User: The target is Homologous-pairing protein 2 winged helix domain-containing protein.

Target sequence: MADSQANSVPRQPGEPPPEQVYAEMNPCEPYSVSNIVDTFEDTSRWTVQRRLNTLVEDGKISKKKHGENRVSYWIPK

Starting antibody Fv: VH: QVQLVQSGAEVKKPGSSVKVSCKVSGGSIRYLTLNWVRQAPGQGLEWMGRIFPSNGDTNYAQKFQGRVTITADESTSTAYMELSSLRSEDTAVYYCARDSDDYPSDIWGQGTMVTVSS VL: DIQMTQSPSSLSASVGDRVTITCQASQDIDSSLNWYQHKPGKAPNLLISDATRLATGVPSRFSGSGSGTHFTFTISSLQPEDIATYYCQHDDFYSPSTFGQGTKLEIK

This is the structural model for those sequences.
């Protein structure tokens, strides 16, 4: 599978950029951090959380807290 | 290069409040996440709370809920931690620390000693 | 708040030894666990984030493993400059964060 490679080089600082995370999201579909992390090989949860937060701050996606440890993100219509 | 510069040492009496500042230089405070951590003499690190300056959201450790208030002022690039109803057990070094895009708490302030004595 | 329990509270080892420290979370935290080194008179220094990811500039003798509730931090070959107190930390960005009690590491 193209996204499952042994001996992959560690990601560079700033990768994936926020726009690449956005490109993997379908409009009006809710995502968890884990959903997004599973899309990117060798990407940490911390990095994905920072990218999603940037998208929220830029007004590109919305978020909702459901309680402790549960947050959903989505592209609003 | 981002630096965090904290206010100077303070001596306080029990029952009073202290407000420690953390000035961010070399970058905007708006896009940072800032944490406050303390260490009492002979004790371990203790996380107190965090702020997201872009919208002002905070969360606090349960131990400090009701006594700690963390704020940020984007115009001065400065965050503040205020701890009220001080006790001798609050004697500690207080640190601010920022999260980066890729790592948690990778830059720390120099620390602020707060001494609470009668 | 999530509780973090470190073991041992202190240990002594010789230069060249393999050192292992463990950290247990009171509930499943996935991989949201960091390790810090803290030397007296200095601010804490991030070594490992997200359970296994070395921070920039950290020597490769340091490593982390685990997920869920049990985590391990290892120094493969202890060096004299590794004398410090080591802390694990749960941090998932949204919940209140918690440090472990610390492990004081000394050289024999």
């Amino acid at each position: 599978m193209a996204d499952s490679q042994a001996n992959s080089v560690p990601r560079q600082p700033g990768e994936p950029p926020p726009e690449q995370v956005y490109a993997e999201m379908n409009p009006c579909e809710p995502y968890s951090v884990s959903n997004i992390v599973d899309t990117f090989e060798d990407t940490s949860r911390w990095t994905v959380q920072r990218r999603l937060n940037t998208l929220v701050e830029d007004g590109k996606i919305s978020k909702k807290k459901h309680g402790e440890n549960r947050v959903s993100y989505w592209i609003p219509k | 290069q981002v630096q965090l510069v904290q206010s100077g040492a303070e001596v306080k009496k029990p029952g009073s409040s202290v407000k420690v500042s953390c000035k961010v230089s070399g970058g905007s405070i708006r896009y940072l996440t800032l944490n406050w951590v303390r260490q009492a003499p002979g004790q371990g690190l203790e996380w107190m709370g965090r702020i997201f300056p872009s919208n002002g959201d905070t969360n606090y450790a349960q131990k400090f809920q009701g006594r700690v208030t963390i704020t940020a002022d984007e115009s001065t690039s400065t965050a503040y931690m205020e701890l009220s109803s001080l006790r001798s057990e609050d004697t500690a070094v207080y640190y601010c620390a920022r999260d980066s895009d890729d790592y948690p708490s990778d830059i720390w302030g120099q620390g602020t000693m707060v001494t609470v004595s009668s | 708040d999530i509780q973090m329990t470190q073991s041992p509270s202190s240990l002594s080892a010789s230069v060249g030894d393999r050192v292992t420290i463990t950290c247990q979370a009171s509930q499943d935290i996935d991989s949201s666990l960091n390790w810090y080194q803290h030397k007296p008179g200095k601010a804490p220094n991030l070594l490992i984030s997200d359970a296994t990811r070395l921070a920039t500039g950290v020597p490769s003798r340091f490593s982390g493993s685990g997920s869920g509730t049990h985590f391990t931090f290892t120094i493969s070959s202890l060096q004299p400059e590794d004398i410090a107190t080591y802390y694990c930390q749960h941090d998932d960005f949204y919940s209140p964060s918690t440090f472990g009690q610390g492990t004081k590491l000394e050289i024999k």

All structures and binding effects here are computed predictions, not laboratory measurements.

Numbering each chain sequentially, what does VL D30E in CDR-L1 do?

Reply: The starting design has no reliable pose, so VL D30 has no known partner. Affinity is expected to stay about the same. The longer acid leaves the pose unresolved and is not kept.

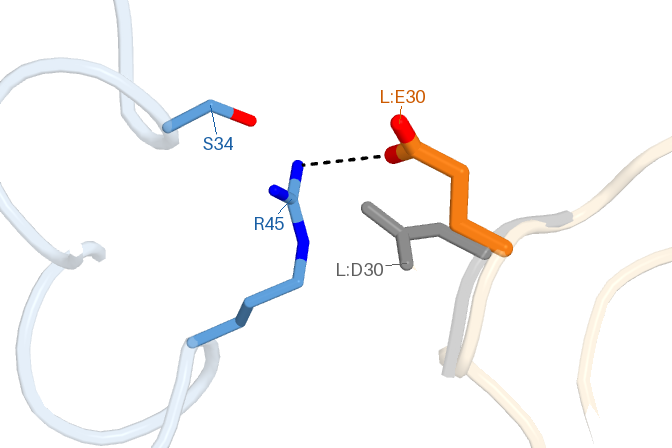
VL D30E near target S34 and R45, with the old side chain gray, the new one orange and target residues blue. In every panel, a dashed line is a polar contact in that particular model; the text follows the consensus of the predictions, so the two can differ.

User: What about VH D99Q in CDR-H3?

Reply: VH D99 likewise has no assignable contacts. This design is less likely to bind, by the model, and is dropped. It still lacks a trustworthy pose, so contacts cannot explain why.

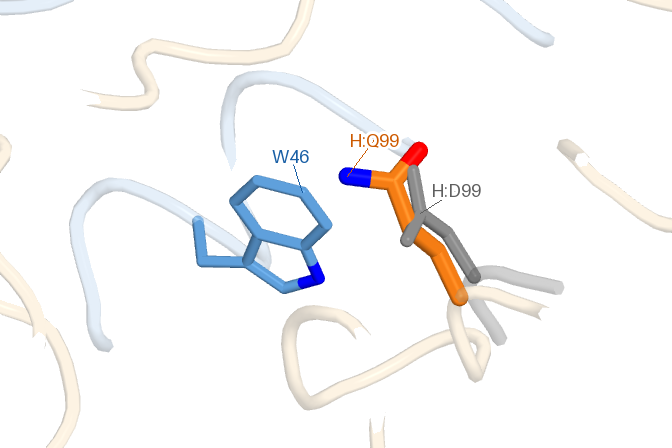
VH D99Q near target W46.

User: And VH G27Y with VL S32D?

Reply: These sit in CDR-H1 and CDR-L1, with no partners yet established. The pair is expected to enhance affinity and becomes the current lead. A credible pose emerges: VH Y27 rests against target V9, and VL D32 forms a salt bridge with target R45. Added nonpolar surface and complementary charge could both help, but their shares cannot be separated.

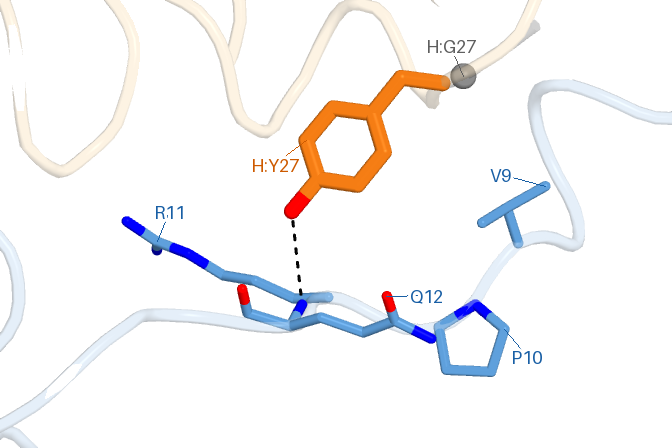
VH G27Y beside target V9, P10, R11 and Q12, with the old binder overlaid on the new pose.

User: What does VL D28N do to that lead?

Reply: VL D28 makes a backbone hydrogen bond to target N69. Predicted affinity is essentially unchanged, and the lead stands. The pose shifts, leaving VL N28 only brushing target N69, while VL S95 picks up a hydrogen bond to it, perhaps in compensation.

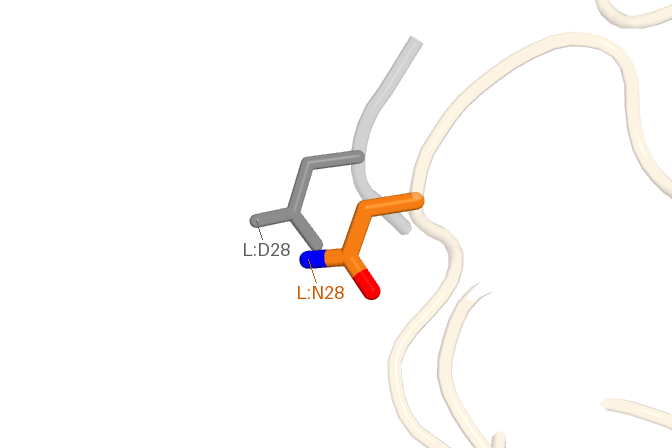
VL D28N, with no target residue near enough to draw.

User: How about VH S100F/VL I29L?

Reply: VH S100 in CDR-H3 has a backbone hydrogen bond to target W46, and VL I29 grazes target N69. The model makes this design far less likely to bind, so it is discarded. No reliable pose remains. The phenyl ring may crowd CDR-H3, or leucine may reshape CDR-L1; neither is tested alone.

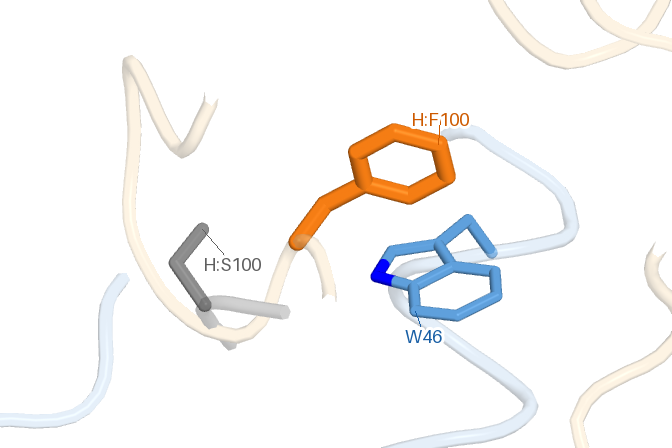
VH S100F near target W46, overlaid on the earlier pose.

User: And VH P104L/VL Y94F?

Reply: VH P104 in CDR-H3 lies against target W46, while VL Y94 in CDR-L3 contacts and hydrogen-bonds to target Y73. Together the mutations are expected to reduce affinity sharply and are not kept. The pose becomes uncertain. Losing the proline ring or the tyrosine hydroxyl could be responsible.

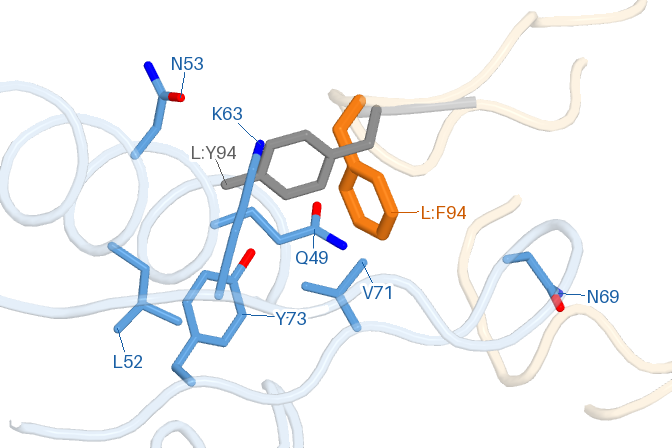
VL Y94F among target Q49, N53, K63, V71 and Y73, overlaid on the earlier pose.

User: What does VH P104F do alone?

Reply: It replaces the proline touching target W46 with an aromatic ring. This design is much less likely to bind, by the model, and is rejected. It cannot be placed with confidence, suggesting that hydrophobicity is no substitute for proline's compact shape or backbone restraint.

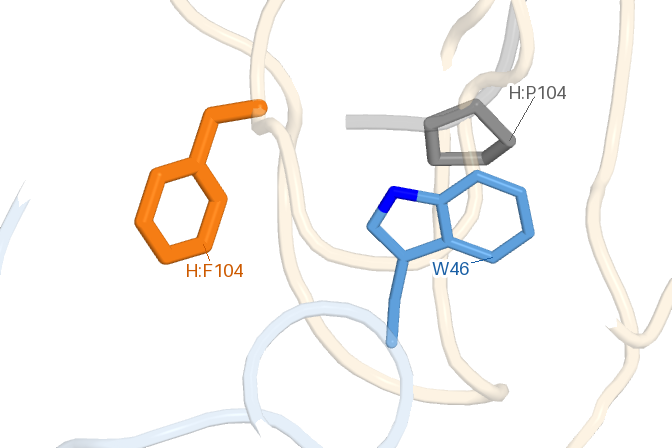
VH P104F near target W46, overlaid on the earlier pose.

User: What about VL F93L?

Reply: VL F93 in CDR-L3 sits against target helix residues W46, Q49, R50 and N53. The mutation is expected to enhance affinity greatly and joins the current lead. Leucine keeps the same partners. VL Y94 leaves target Y73 to hydrogen-bond with target N53, and VL D92 loses its backbone hydrogen bond to target Q49. The smaller side chain may let the loop settle better against the helix.

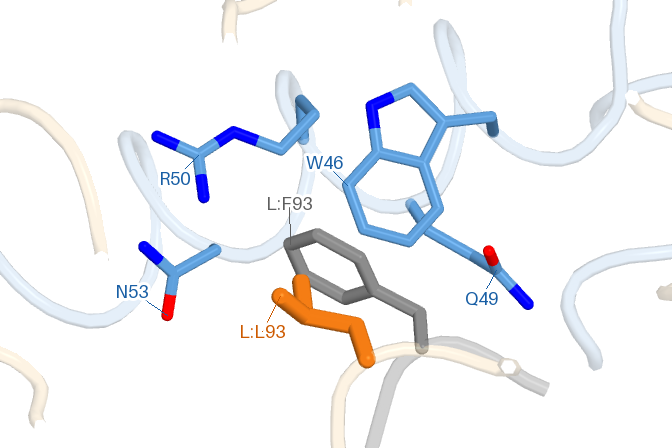
VL F93L against target W46, Q49, R50 and N53.

User: And VH S100P?

Reply: The serine's backbone hydrogen-bonds to target W46. A large reduction in affinity is expected, so serine stays. The variant has no dependable pose. Proline removes the backbone NH and restricts rotation, which may disturb the loop shape this contact needs.

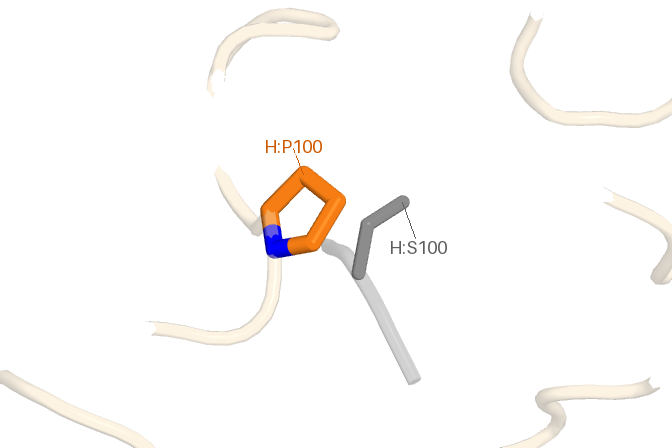
VH S100P, with no target residue within drawing range.

User: How does VL Q27N fare?

Reply: VL Q27 in CDR-L1 only skims target N69. By the model, the design is less likely to bind, and the lead is unchanged. Asparagine lightly touches target E68 and N69, and framework residue VL I2 gains contact with target E68. The shorter amide may reach this loop less well, though the contacts offer no clear explanation.

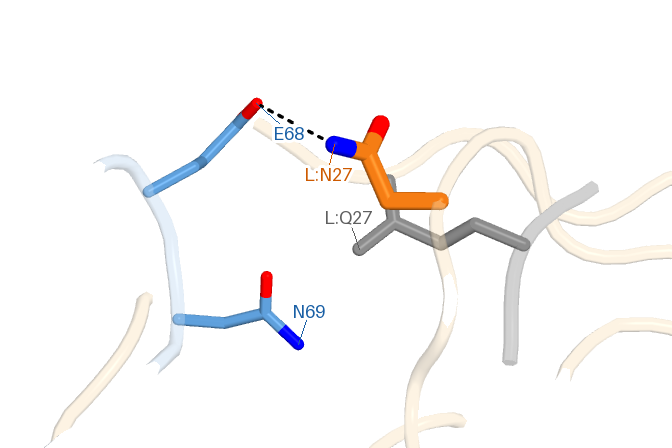
VL Q27N beside target E68 and N69.

User: What does VL D91K do?

Reply: VL D91 in CDR-L3 has marginal contact with target W46. The charge reversal is expected to enhance affinity and enters the current lead. Lysine lies against the tryptophan, and VL L93 gains a backbone hydrogen bond to target Q49. A long, positively tipped chain plausibly suits the aromatic ring better than a short acid.

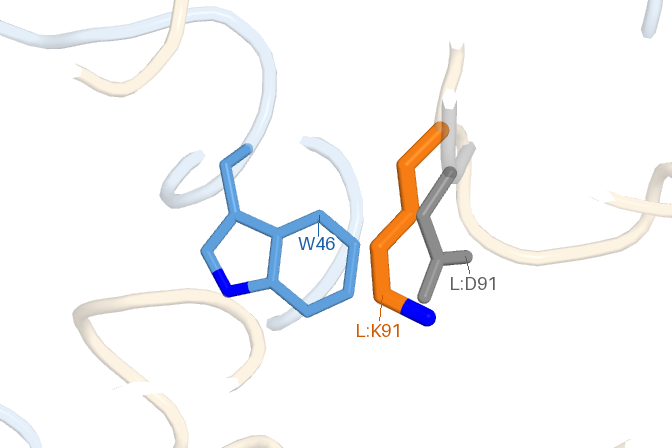
VL D91K beside target W46.

User: And VH D99W?

Reply: In the current lead, VH D99 rests against target W46. The design is far less likely to bind, by the model, and is set aside. Its pose is unreliable. Since glutamine also fared worse, this position may need aspartate's small size, its charge, or both.

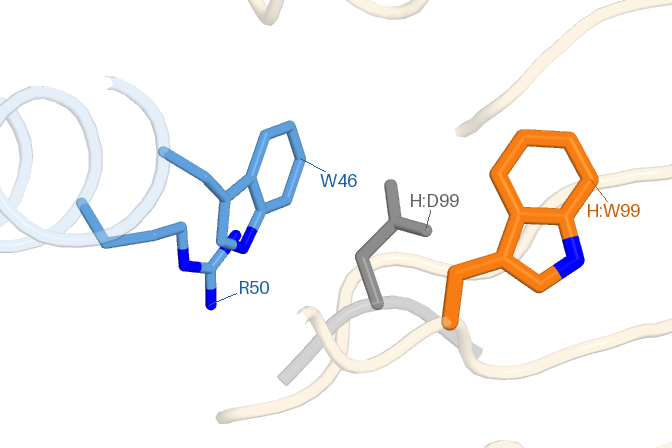
VH D99W near target W46 and R50, overlaid on the earlier pose.

User: What about VH T33L?

Reply: VH T33 in CDR-H1 hydrogen-bonds to target R50. Little change in affinity is expected, and threonine stays. Leucine only grazes target R50, VL L93 loses contact with that arginine, and VL Y94 gains contact with target V71. The hydrogen bond seems dispensable, or the new packing offsets its loss.

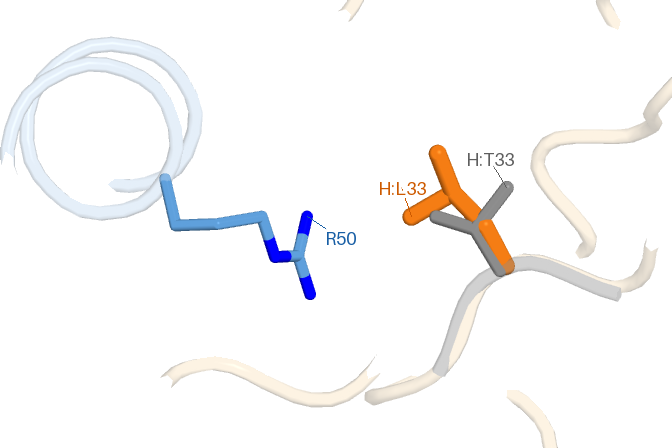
VH T33L beside target R50.

User: How about VL D32F?

Reply: VL D32 lies against target R45 and forms a salt bridge with it. The mutation is expected to reduce affinity substantially and is dropped. Phenylalanine touches target R45 and Q49 but cannot pair charges. CDR-H1 also loses contacts: VH Y27 with target V9, VH S28 with target A6, and VH Y31 with target R11. The salt bridge may help orient the whole antibody.

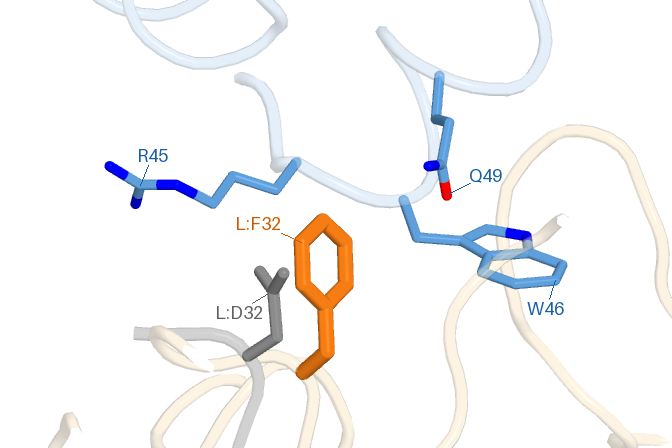
VL D32F beside target R45, W46 and Q49.

User: And VH F52I/P104G?

Reply: VH F52 in CDR-H2 brushes target N53, and VH P104 contacts target W46. The model rates this design much less likely to bind, so neither mutation is kept. No credible pose survives. Glycine may loosen CDR-H3, but this pair cannot apportion the loss.

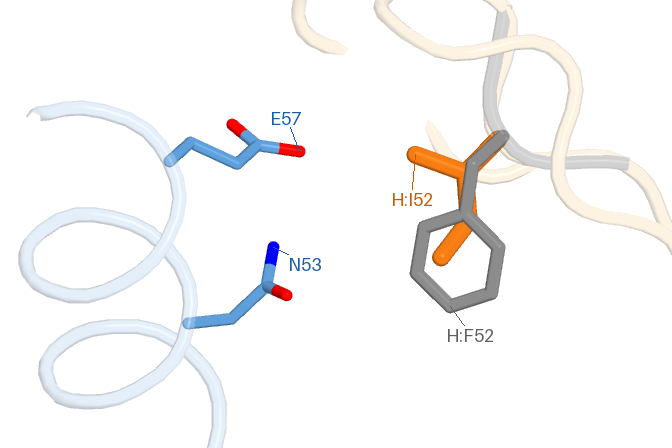
VH F52I near target N53 and E57, overlaid on the earlier pose.

User: What does VL D32L do?

Reply: It replaces the acid paired with target R45 by a similarly sized nonpolar group. Affinity is expected to fall steeply, so aspartate stays. Leucine still touches target R45, without a salt bridge. VL D50 moves from target W46 to R45, and VL D28 loses its backbone hydrogen bond to target N69. As with phenylalanine, packing apparently cannot replace the charge.

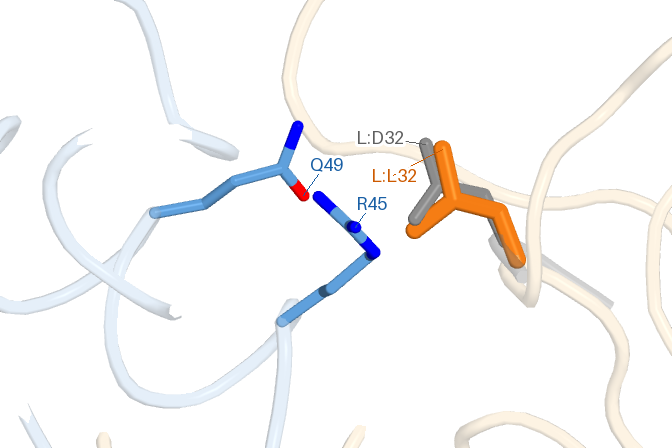
VL D32L beside target R45 and Q49.

User: And VH P104G by itself?

Reply: It removes the ring lying against target W46. This design is far less likely to bind, by the model, and is rejected. The pose is again uncertain, so this mutation alone suffices for a large loss. With both larger and smaller replacements faring poorly, proline probably supplies a particular fit and loop shape.

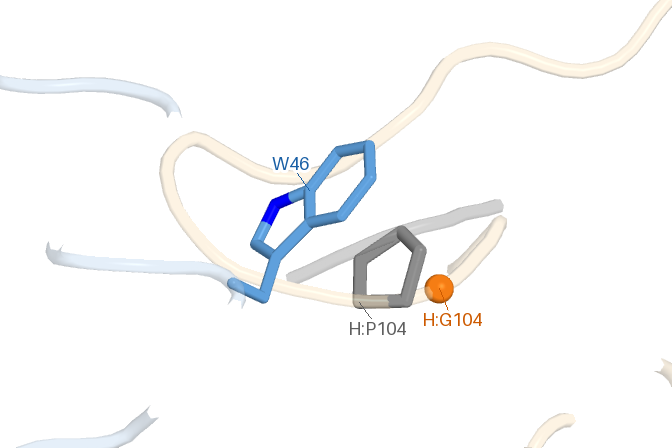
VH P104G near target W46, overlaid on the earlier pose.

User: Which design is best overall, and what does this target want?

Reply: The best carries VH G27Y and VL S32D/D91K/F93L. It has a confidently modelled interface and is expected to enhance affinity greatly over the start.

Final sequence: VH: QVQLVQSGAEVKKPGSSVKVSCKVSGYSIRYLTLNWVRQAPGQGLEWMGRIFPSNGDTNYAQKFQGRVTITADESTSTAYMELSSLRSEDTAVYYCARDSDDYPSDIWGQGTMVTVSS VL: DIQMTQSPSSLSASVGDRVTITCQASQDIDSDLNWYQHKPGKAPNLLISDATRLATGVPSRFSGSGSGTHFTFTISSLQPEDIATYYCQHKDLYSPSTFGQGTKLEIK

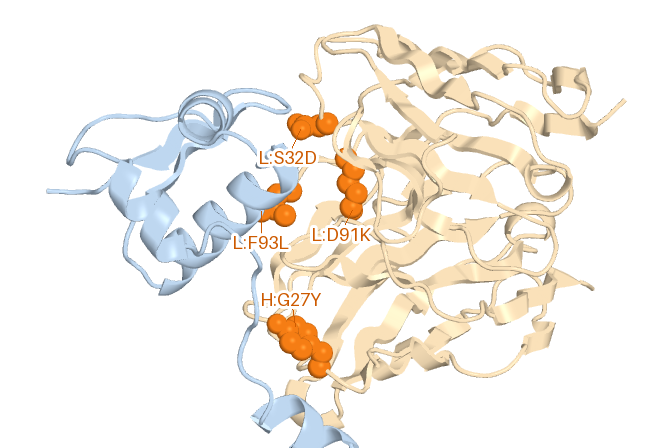
The final complex, with the target pale blue, the binder pale orange and side chains differing from the start as orange spheres.

The predictions favor a close fit around target W46: compact VH D99 and P104, a long lysine at VL 91, and leucine rather than phenylalanine at VL 93. Serine at VH 100 suits the backbone hydrogen bonds to target W46 and R50.

They also favor acids facing the target's arginines. VL D30 and D32 pair with target R45, VH D101 with target R11 and R50, and VH D102 with target R51, though the VH pairings are untested by mutation. At the edges, VH Y27 covers target V9, while VL Q27 and Y94 hydrogen-bond to target N69 and N53, respectively.

The predictions disfavor nonpolar residues at VL 32, replacing VH P104, proline at VH 100, larger neutral residues at VH 99, and shortening VL Q27. VL 28 and VH 33 appear more tolerant.